Designing a minibinder for a Rap1a immunity protein domain

The target is a Rap1a immunity protein domain-containing protein from Hyphomicrobiales.

Target sequence: MEISLLILTAATSGAEAQPATAKIVGLGATRCSQFSSDVQSNPAVRRDYLAWAQGYMSGILVGRPAGTDTGLDLNPPTFGLLTQLKFLEDHCAGNPSQDFSDAVEALYGRLRKEGRT

Starting binder sequence: SMTREEALERLRKLARKFAEKNDLDPETVFAAFEGFLYGYNPGKEYDDTDELFEKIYKRISGEIRKLRERL

Backbone model:
């Protein structure tokens, strides 16, 4: 059975003028190039980005149908949090036009591979 | 039902309370909660935000503490 897709229209305003500072959208929507720049400018933000990543993957895991990825460990000893952070940094360095959430999707896939061992 | 913006505002309040109770950085806690919201149900309206917030709290509270210890 095919599902009809709702048409989403974006309202455009003739004025653009959003001050840059009022706009913390989700960290996952941050461009990879901006993530790389943020980490370079202030290494302490790594904690916030990794926290977002762990939250996002946990949400995926809980929101999936029963039986999918049952028992997947999001912090295995063989691919710990610092290794995961390096993975995210490497992914974004190689894919600067992607969003940070795309890097986290790739990390989730890598952790699925790790858990199959 | 609740919009994403309304859910994020509630999550920010919850993250602040959780961080205060557990001596954690509220921005780091909120980042984890925000990530969970987007991974759990991206693009859908949220019908039972209290139940959702309970799942978030239980699921990631231990992981947030680990992040503080490692980073």
């Amino acid at each position: 059975m095919e599902i009809s897709l709702l048409i989403l229209t974006a309202a455009t305003s003739g004025a653009e003028a959003q001050p840059a500072t009022a706009k913390i959208v989700g960290l996952g929507a941050t461009r990879c190039s901006q993530f790389s720049s943020d980490v370079q400018s202030n290494p302490a933000v790594r904690r916030d980005y990794l926290a977002w990543a762990q939250g996002y993957m946990s949400g995926i895991l809980v929101g999936r149908p029963a039986g999918t990825d049952t028992g997947l460990d999001l912090n295995p000893p063989t691919f710990g949090l610092l290794t995961q952070l390096k993975f995210l940094e490497d992914h974004c360095a190689g894919n600067p036009s992607q969003d940070f959430s795309d890097a986290v999707e790739a990390l989730y896939g890598r952790l699925r591979k790790e858990g199959r061992t | 039902s609740m919009t994403r913006e309304e859910a994020l505002e509630r999550l920010r309040k919850l993250a602040r309370k959780f961080a205060e109770k557990n001596d954690l950085d509220p921005e780091t806690v909120f980042a984890a909660f925000e990530g969970f919201l987007y991974g759990y149900n991206p693009g859908k309206e949220y019908d039972d935000t209290d139940e959702l917030f309970e799942k978030i709290y239980k699921r990631i509270s231990g992981e947030i503490r680990k992040l503080r210890e490692r980073l």

All structures and binding outcomes here are computed predictions, not measurements.

What happens when the starting binder, the first baseline, takes E27D and E34N in helix 2 and R59L and L67Q in helix 3?

Result: The variant is predicted to bind worse, so the baseline stays. Binder Glu34 hydrogen-bonds to target Trp52 and the backbone of target Leu27, whereas the shorter Asn34 keeps only the bond to Trp52. Polar Gln67 gives up the leucine's packing against target Leu50 and Ala51, and the binder shifts. Either loss could matter, but the replacements cannot be judged separately.

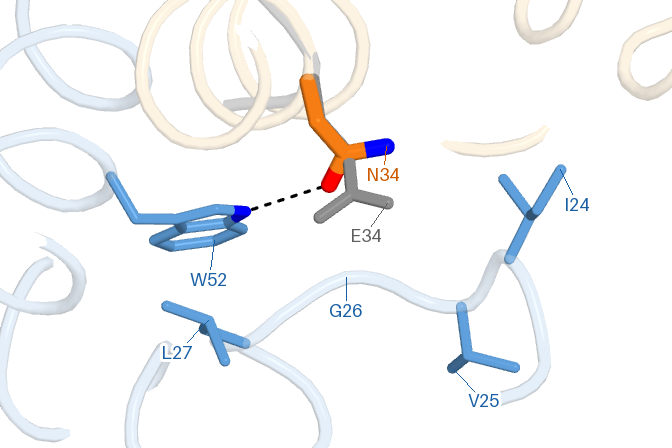
E34N near target Leu27 and Trp52, with the old binder laid onto the new pose, the old side chain gray, the new one orange and target residues blue. Each close-up shows one of several predicted models, with close polar atoms joined by dashes; the text counts only contacts that most of the models share.

How do E27S and Y38F, both in helix 2, affect the binder?

Result: Predicted binding is about the same, and neither is kept. Binder Ser27 gains a hydrogen bond to target Asp48. Phe38, lacking the tyrosine's hydroxyl, still rests against target Tyr56 but loses Trp52. The gain and loss may offset each other, or both may be minor.

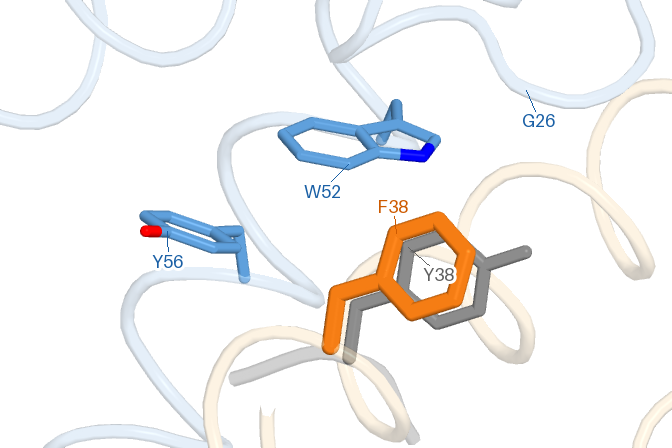
Y38F with target Gly26, Trp52 and Tyr56.

What does Y40I do in helix 2?

Result: This variant is predicted to bind worse. The ring of binder Tyr40 lies across target Gly59, Val62 and Gly63, while isoleucine reaches only Gly59, and the pose shifts. Glycines leave a helix surface exposed, and a broad ring probably covers it better than a short, branched side chain.

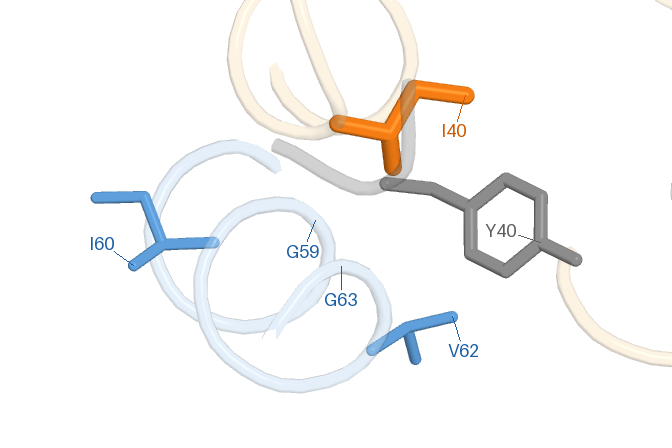
Y40I beside target Gly59, Val62 and Gly63.

What follows from pairing G35N in helix 2 with E63F in helix 3?

Result: The pair is predicted to bind far worse. In the baseline, binder Gly35 sits just off target Trp52, Gly55 and Tyr56, and binder Glu63 grazes target Gln54 and Asn75. The variant cannot be placed reliably, so its contacts are unknown. Crowding at position 35 is one possible cause.

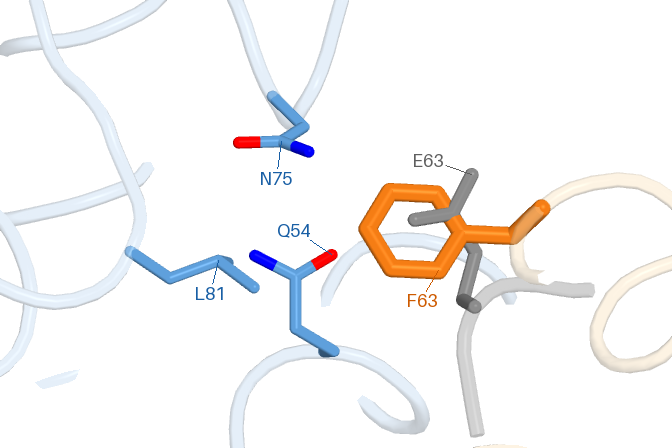
E63F laid onto the baseline pose, near target Gln54, Asn75 and Leu81.

How does the binder fare with Y38N in helix 2 and L67I in helix 3?

Result: It is predicted to bind better and becomes the baseline. Binder Asn38 retains contact with target Trp52 and Tyr56, adds Ile24 and hydrogen-bonds to the backbone of Val25. A small amide is well suited to pairing with exposed loop backbone. Binder Ile67 keeps target Leu50 and Ala51 and adds Arg47, so either replacement may contribute.

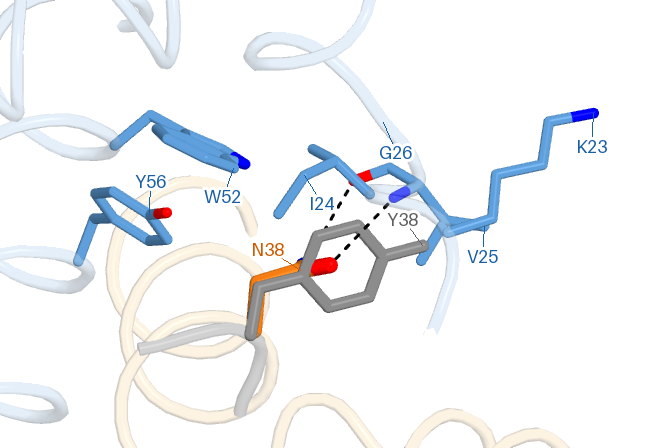
Y38N among target Ile24, Val25, Trp52 and Tyr56.

What is the effect of E63I in helix 3?

Result: This variant is predicted to bind better, and E63I is carried forward. Binder Glu63 hydrogen-bonds to target Asn75 in the preceding baseline; isoleucine instead nestles against target Gln54. Partly burying a charge is costly, which may explain why nonpolar packing outweighs the lost bond.

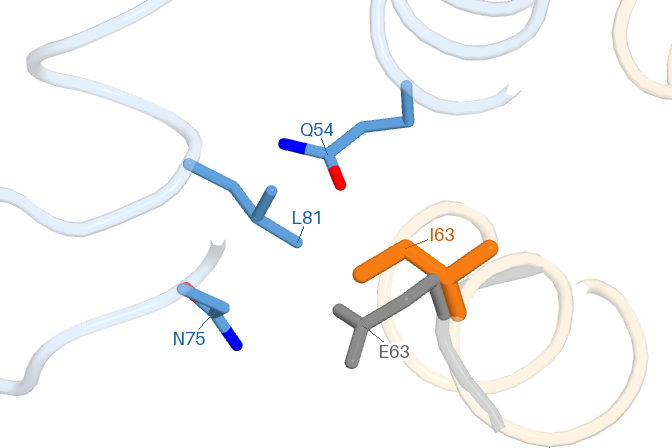
E63I with target Gln54, Asn75 and Leu81.

What happens with G35L alone in helix 2?

Result: The design is predicted to bind far worse. Binder Gly35 lies close to target Trp52, Gly55 and Tyr56, and with leucine no dependable bound arrangement emerges. The likely reason is that the two helices approach too closely here to admit this side chain, which also fits the earlier variant containing G35N.

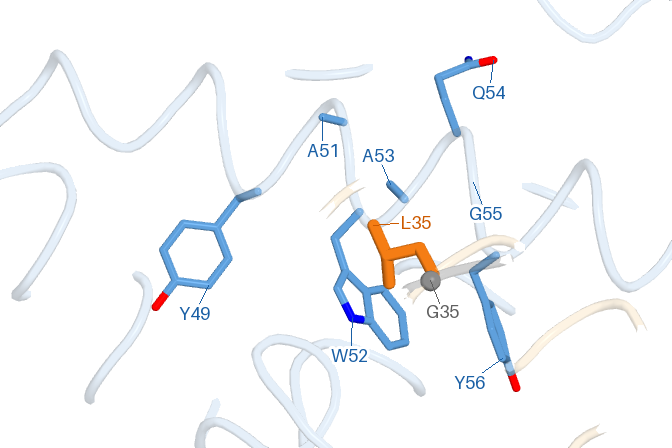
G35L laid onto the baseline pose, by target Trp52, Gly55 and Tyr56.

How does I60M in helix 3 compare with the baseline?

Result: Predicted binding is essentially unchanged, and the baseline stays. Binder Ile60 only brushes target Gly55, while the longer, flexible methionine settles against Gln54 and Gly55. The added contact brings no evident benefit in this setting.

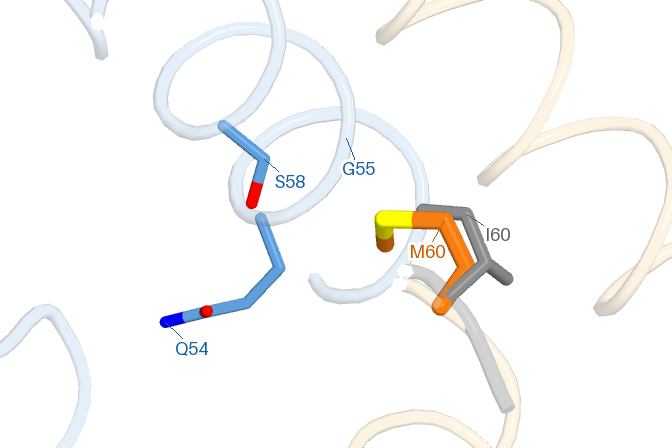
I60M near target Gln54, Gly55 and Ser58.

What comes of F36Y in helix 2 together with R70V in helix 3?

Result: The variant is predicted to bind about as well and is not adopted. Like the phenylalanine, binder Tyr36 covers target Gly55, Ser58, Gly59 and Val62 and shares a backbone hydrogen bond with Gly55, so the hydroxyl seems to add little. Binder Val70 meets target Leu81 and Leu82, where arginine only skims Leu82.

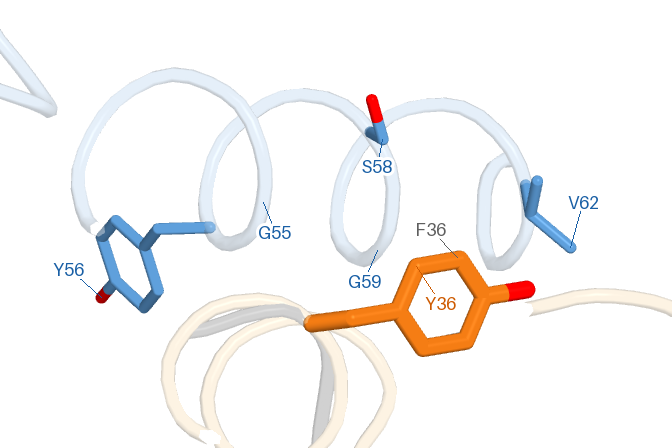
F36Y with target Gly55, Ser58, Gly59 and Val62.

What does R70W do at the end of helix 3?

Result: With tryptophan, the binder is predicted to bind worse. The large ring reaches target Leu50, Leu81 and Leu82, much more than the arginine does, but binder Leu71 loses its own contact with Leu82. Tryptophan may be competing with its neighbor for the same hydrophobic patch.

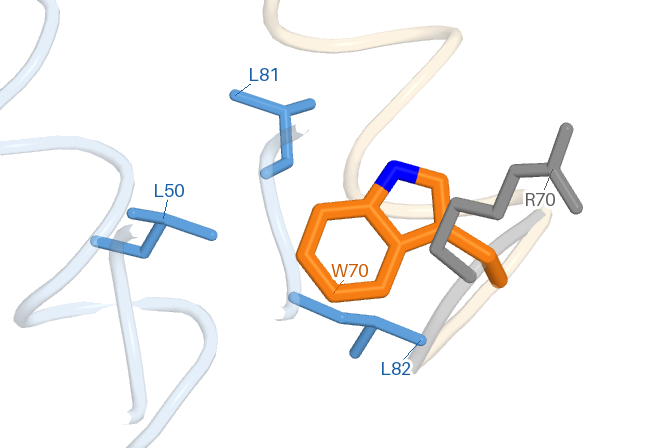
R70W beside target Leu50, Leu81 and Leu82.

What if N38M and G39N in helix 2 come with P42D in the following loop and I67F in helix 3?

Result: The combination is predicted to bind far worse. Binder Met38 loses target Ile24 and the hydrogen bond to the Val25 backbone, and binder Glu34 loses its bond to target Leu27. Binder Asn39 and Phe67 gain hydrogen bonds to target Tyr56 and Arg47, respectively, while binder Asp42 makes no lasting contact. Losing hold of the target loop is a plausible cause, though no replacement is isolated.

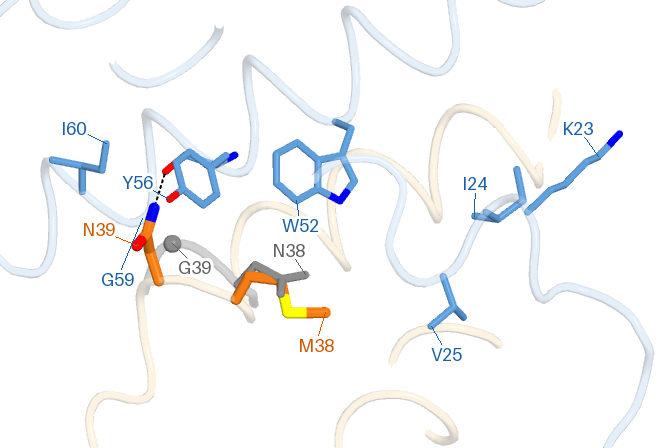
N38M and G39N with target Ile24, Val25, Trp52, Tyr56, Gly59 and Ile60.

How does R70V in helix 3 behave alone?

Result: It leaves predicted binding about level, so the baseline keeps Arg70. Valine again lies against target Leu81 and Leu82. Taken with the tryptophan variant, this suggests that extra hydrophobic contact from position 70 offers little.

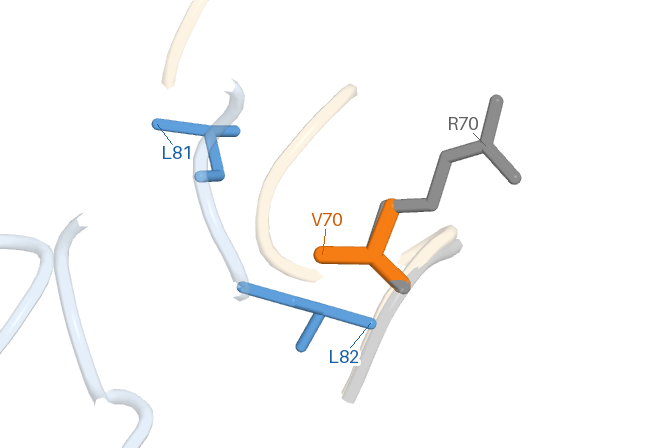
R70V next to target Leu81 and Leu82.

What is the effect of E34F in helix 2?

Result: This variant is predicted to bind worse. Binder Phe34 leans on target Val25 and Gly26 but cannot make the glutamate's hydrogen bonds to Trp52 and the Leu27 backbone. Binder Arg4 also loses its bond to the backbone of target Lys23. Nonpolar contact appears a poor substitute for these polar links.

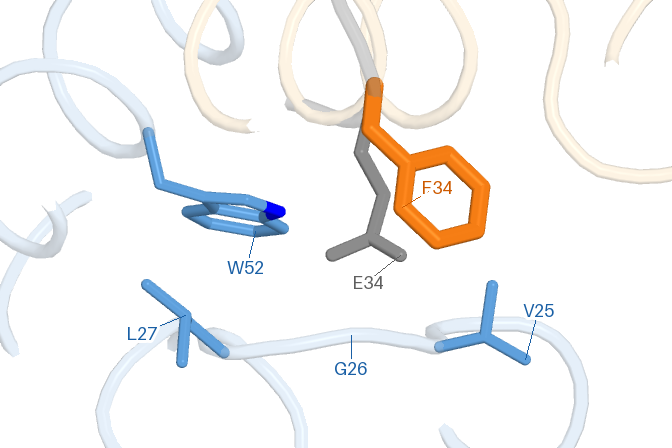
E34F among target Val25, Gly26, Leu27 and Trp52.

What about E34L in helix 2 with K55Y in helix 3?

Result: The pair is predicted to bind worse. Binder Leu34 contacts only target Val25, the glutamate's hydrogen bonds disappear, and the binder shifts. Binder position 55 touches target Val62 as either lysine or tyrosine, which makes position 34 the likelier cause without proving it.

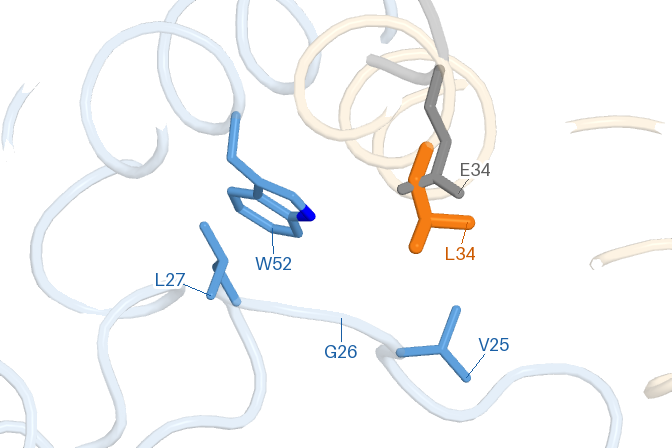
E34L near target Val25, Gly26, Leu27 and Trp52.

How does the binder respond to A32L in helix 2?

Result: It is predicted to bind worse. Binder Ala32 sits against target Ala51. Leucine keeps that contact and extends to Gly55, but binder Thr28 no longer rests on target Arg47. The extra bulk may disturb the fit one helical turn away.

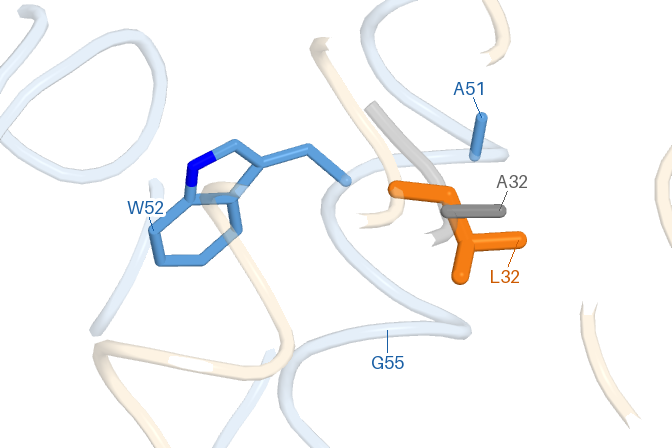
A32L with target Ala51, Trp52 and Gly55.

What happens when F36Y in helix 2 joins L52F, I60M and R68F in helix 3?

Result: The variant is predicted to bind better, and all four replacements enter the baseline. Binder Phe68 lies against target Arg47, where the former arginine, of like charge, has no steady contact. Binder Met60 reaches target Gln54 and Gly55, while binder Tyr36 keeps the phenylalanine's contacts and binder Phe52 stays off the interface. Since F36Y and I60M make little difference in earlier variants, the new phenylalanines or the combination may be responsible.

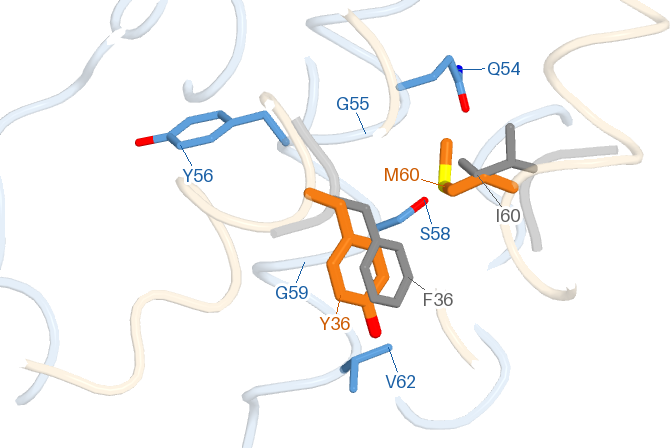
F36Y and I60M beside target Gln54, Gly55, Ser58, Gly59 and Val62.

What do R4A and L8E in helix 1 do alongside A32T and N38H in helix 2?

Result: This design is predicted to bind far worse. Binder Ala4 loses the arginine's contacts with target Ala22 and Val25 and its bond to the Lys23 backbone. Binder His38 keeps only target Tyr56, giving up Ile24, Trp52 and the bond to Val25. Binder Glu8 scarcely reaches the target, and Thr32 still meets target Ala51. Again the losses cluster on the target loop, which probably explains much of the decline.

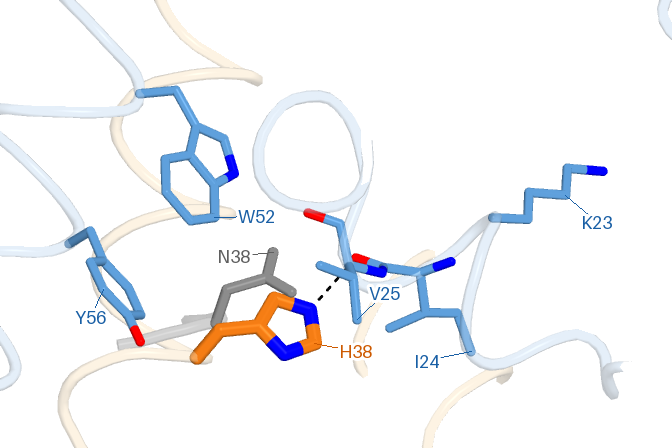
N38H among target Ile24, Val25, Trp52 and Tyr56.

How do E34L, G35N and Y40R in helix 2 combine with I63V in helix 3?

Result: The variant is predicted to bind far worse, and its placement is too uncertain to read contacts from. In the baseline, binder Gly35 shares a backbone hydrogen bond with target Tyr56, and the other three positions all press against the target. Filling the space beside Gly35 may be enough, although the other replacements could add to the damage.

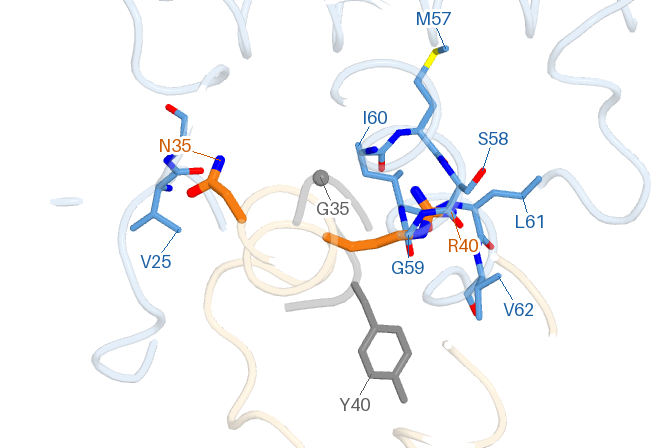
Y40R and G35N laid onto the baseline pose, near target Tyr56, Gly59 and Val62.

What comes of E27Y and G35Y in helix 2, R59F in helix 3 and L71Q at the binder's C-terminus?

Result: This combination is predicted to bind far worse, with no trustworthy pose. Baseline Leu71 sits among target Leu50, Leu82 and Leu85, a patch unlikely to suit polar glutamine. Binder Arg59 contacts target Val62, while binder Glu27 is peripheral. The cause is not isolated, but every variant that replaces binder Gly35 has this outcome.

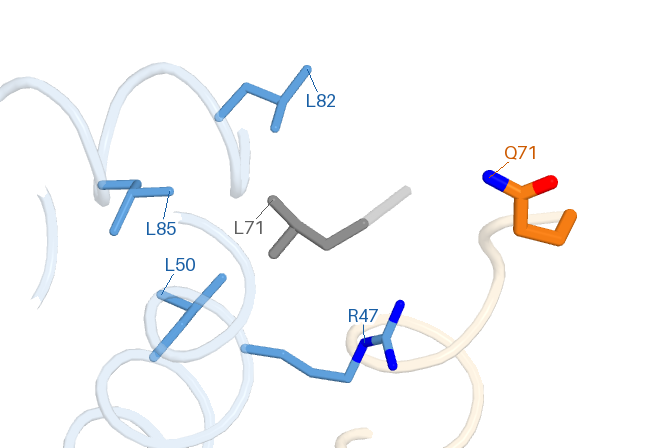
L71Q laid onto the baseline pose, with target Arg47, Leu50, Leu82 and Leu85.

The best design overall carries F36Y, Y38N, L52F, I60M, E63I, L67I and R68F. It is predicted to bind far better than the starting binder, and its interface is modelled with confidence.

Final binder sequence: SMTREEALERLRKLARKFAEKNDLDPETVFAAFEGYLNGYNPGKEYDDTDEFFEKIYKRMSGIIRKIFERL

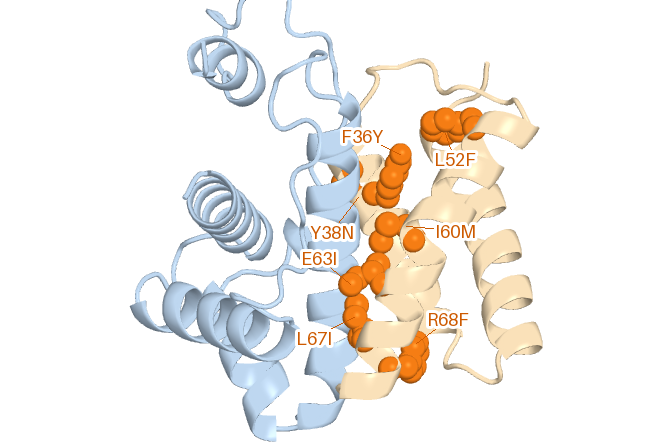
The whole final complex, with the target pale blue, the binder pale orange and side chains that differ from the start as orange spheres.

The predictions favor a binder whose helix 2 lies close along the target helix running from Arg47 to Gly63. That means glycine at binder position 35, a small residue such as alanine at 32, and aromatic rings at 36 and 40 over the target's glycine-rich surface. Toward target Trp52 and the loop from Ala22 to Leu27, they favor polar binder residues: Arg4, Asn38 and Glu34, although Glu34 retains only its packing against Trp52 in the final model.

Along helix 3 and the binder's tip, the favored design is largely nonpolar. Ile63 against target Gln54 has the clearest support. Met60, Ile67 and Phe68, each adopted alongside other replacements, cover target residues between Arg47 and Gly55, and Leu71 meets the target's leucine patch. The predictions argue against a side chain at binder position 35, extra bulk at 32 or 70, a nonpolar residue at 34, and giving up the ring at 40 or the hydrogen bonds to the target loop's backbone. Added contact alone often leaves predicted binding unchanged, or worse when a neighboring residue loses its hold.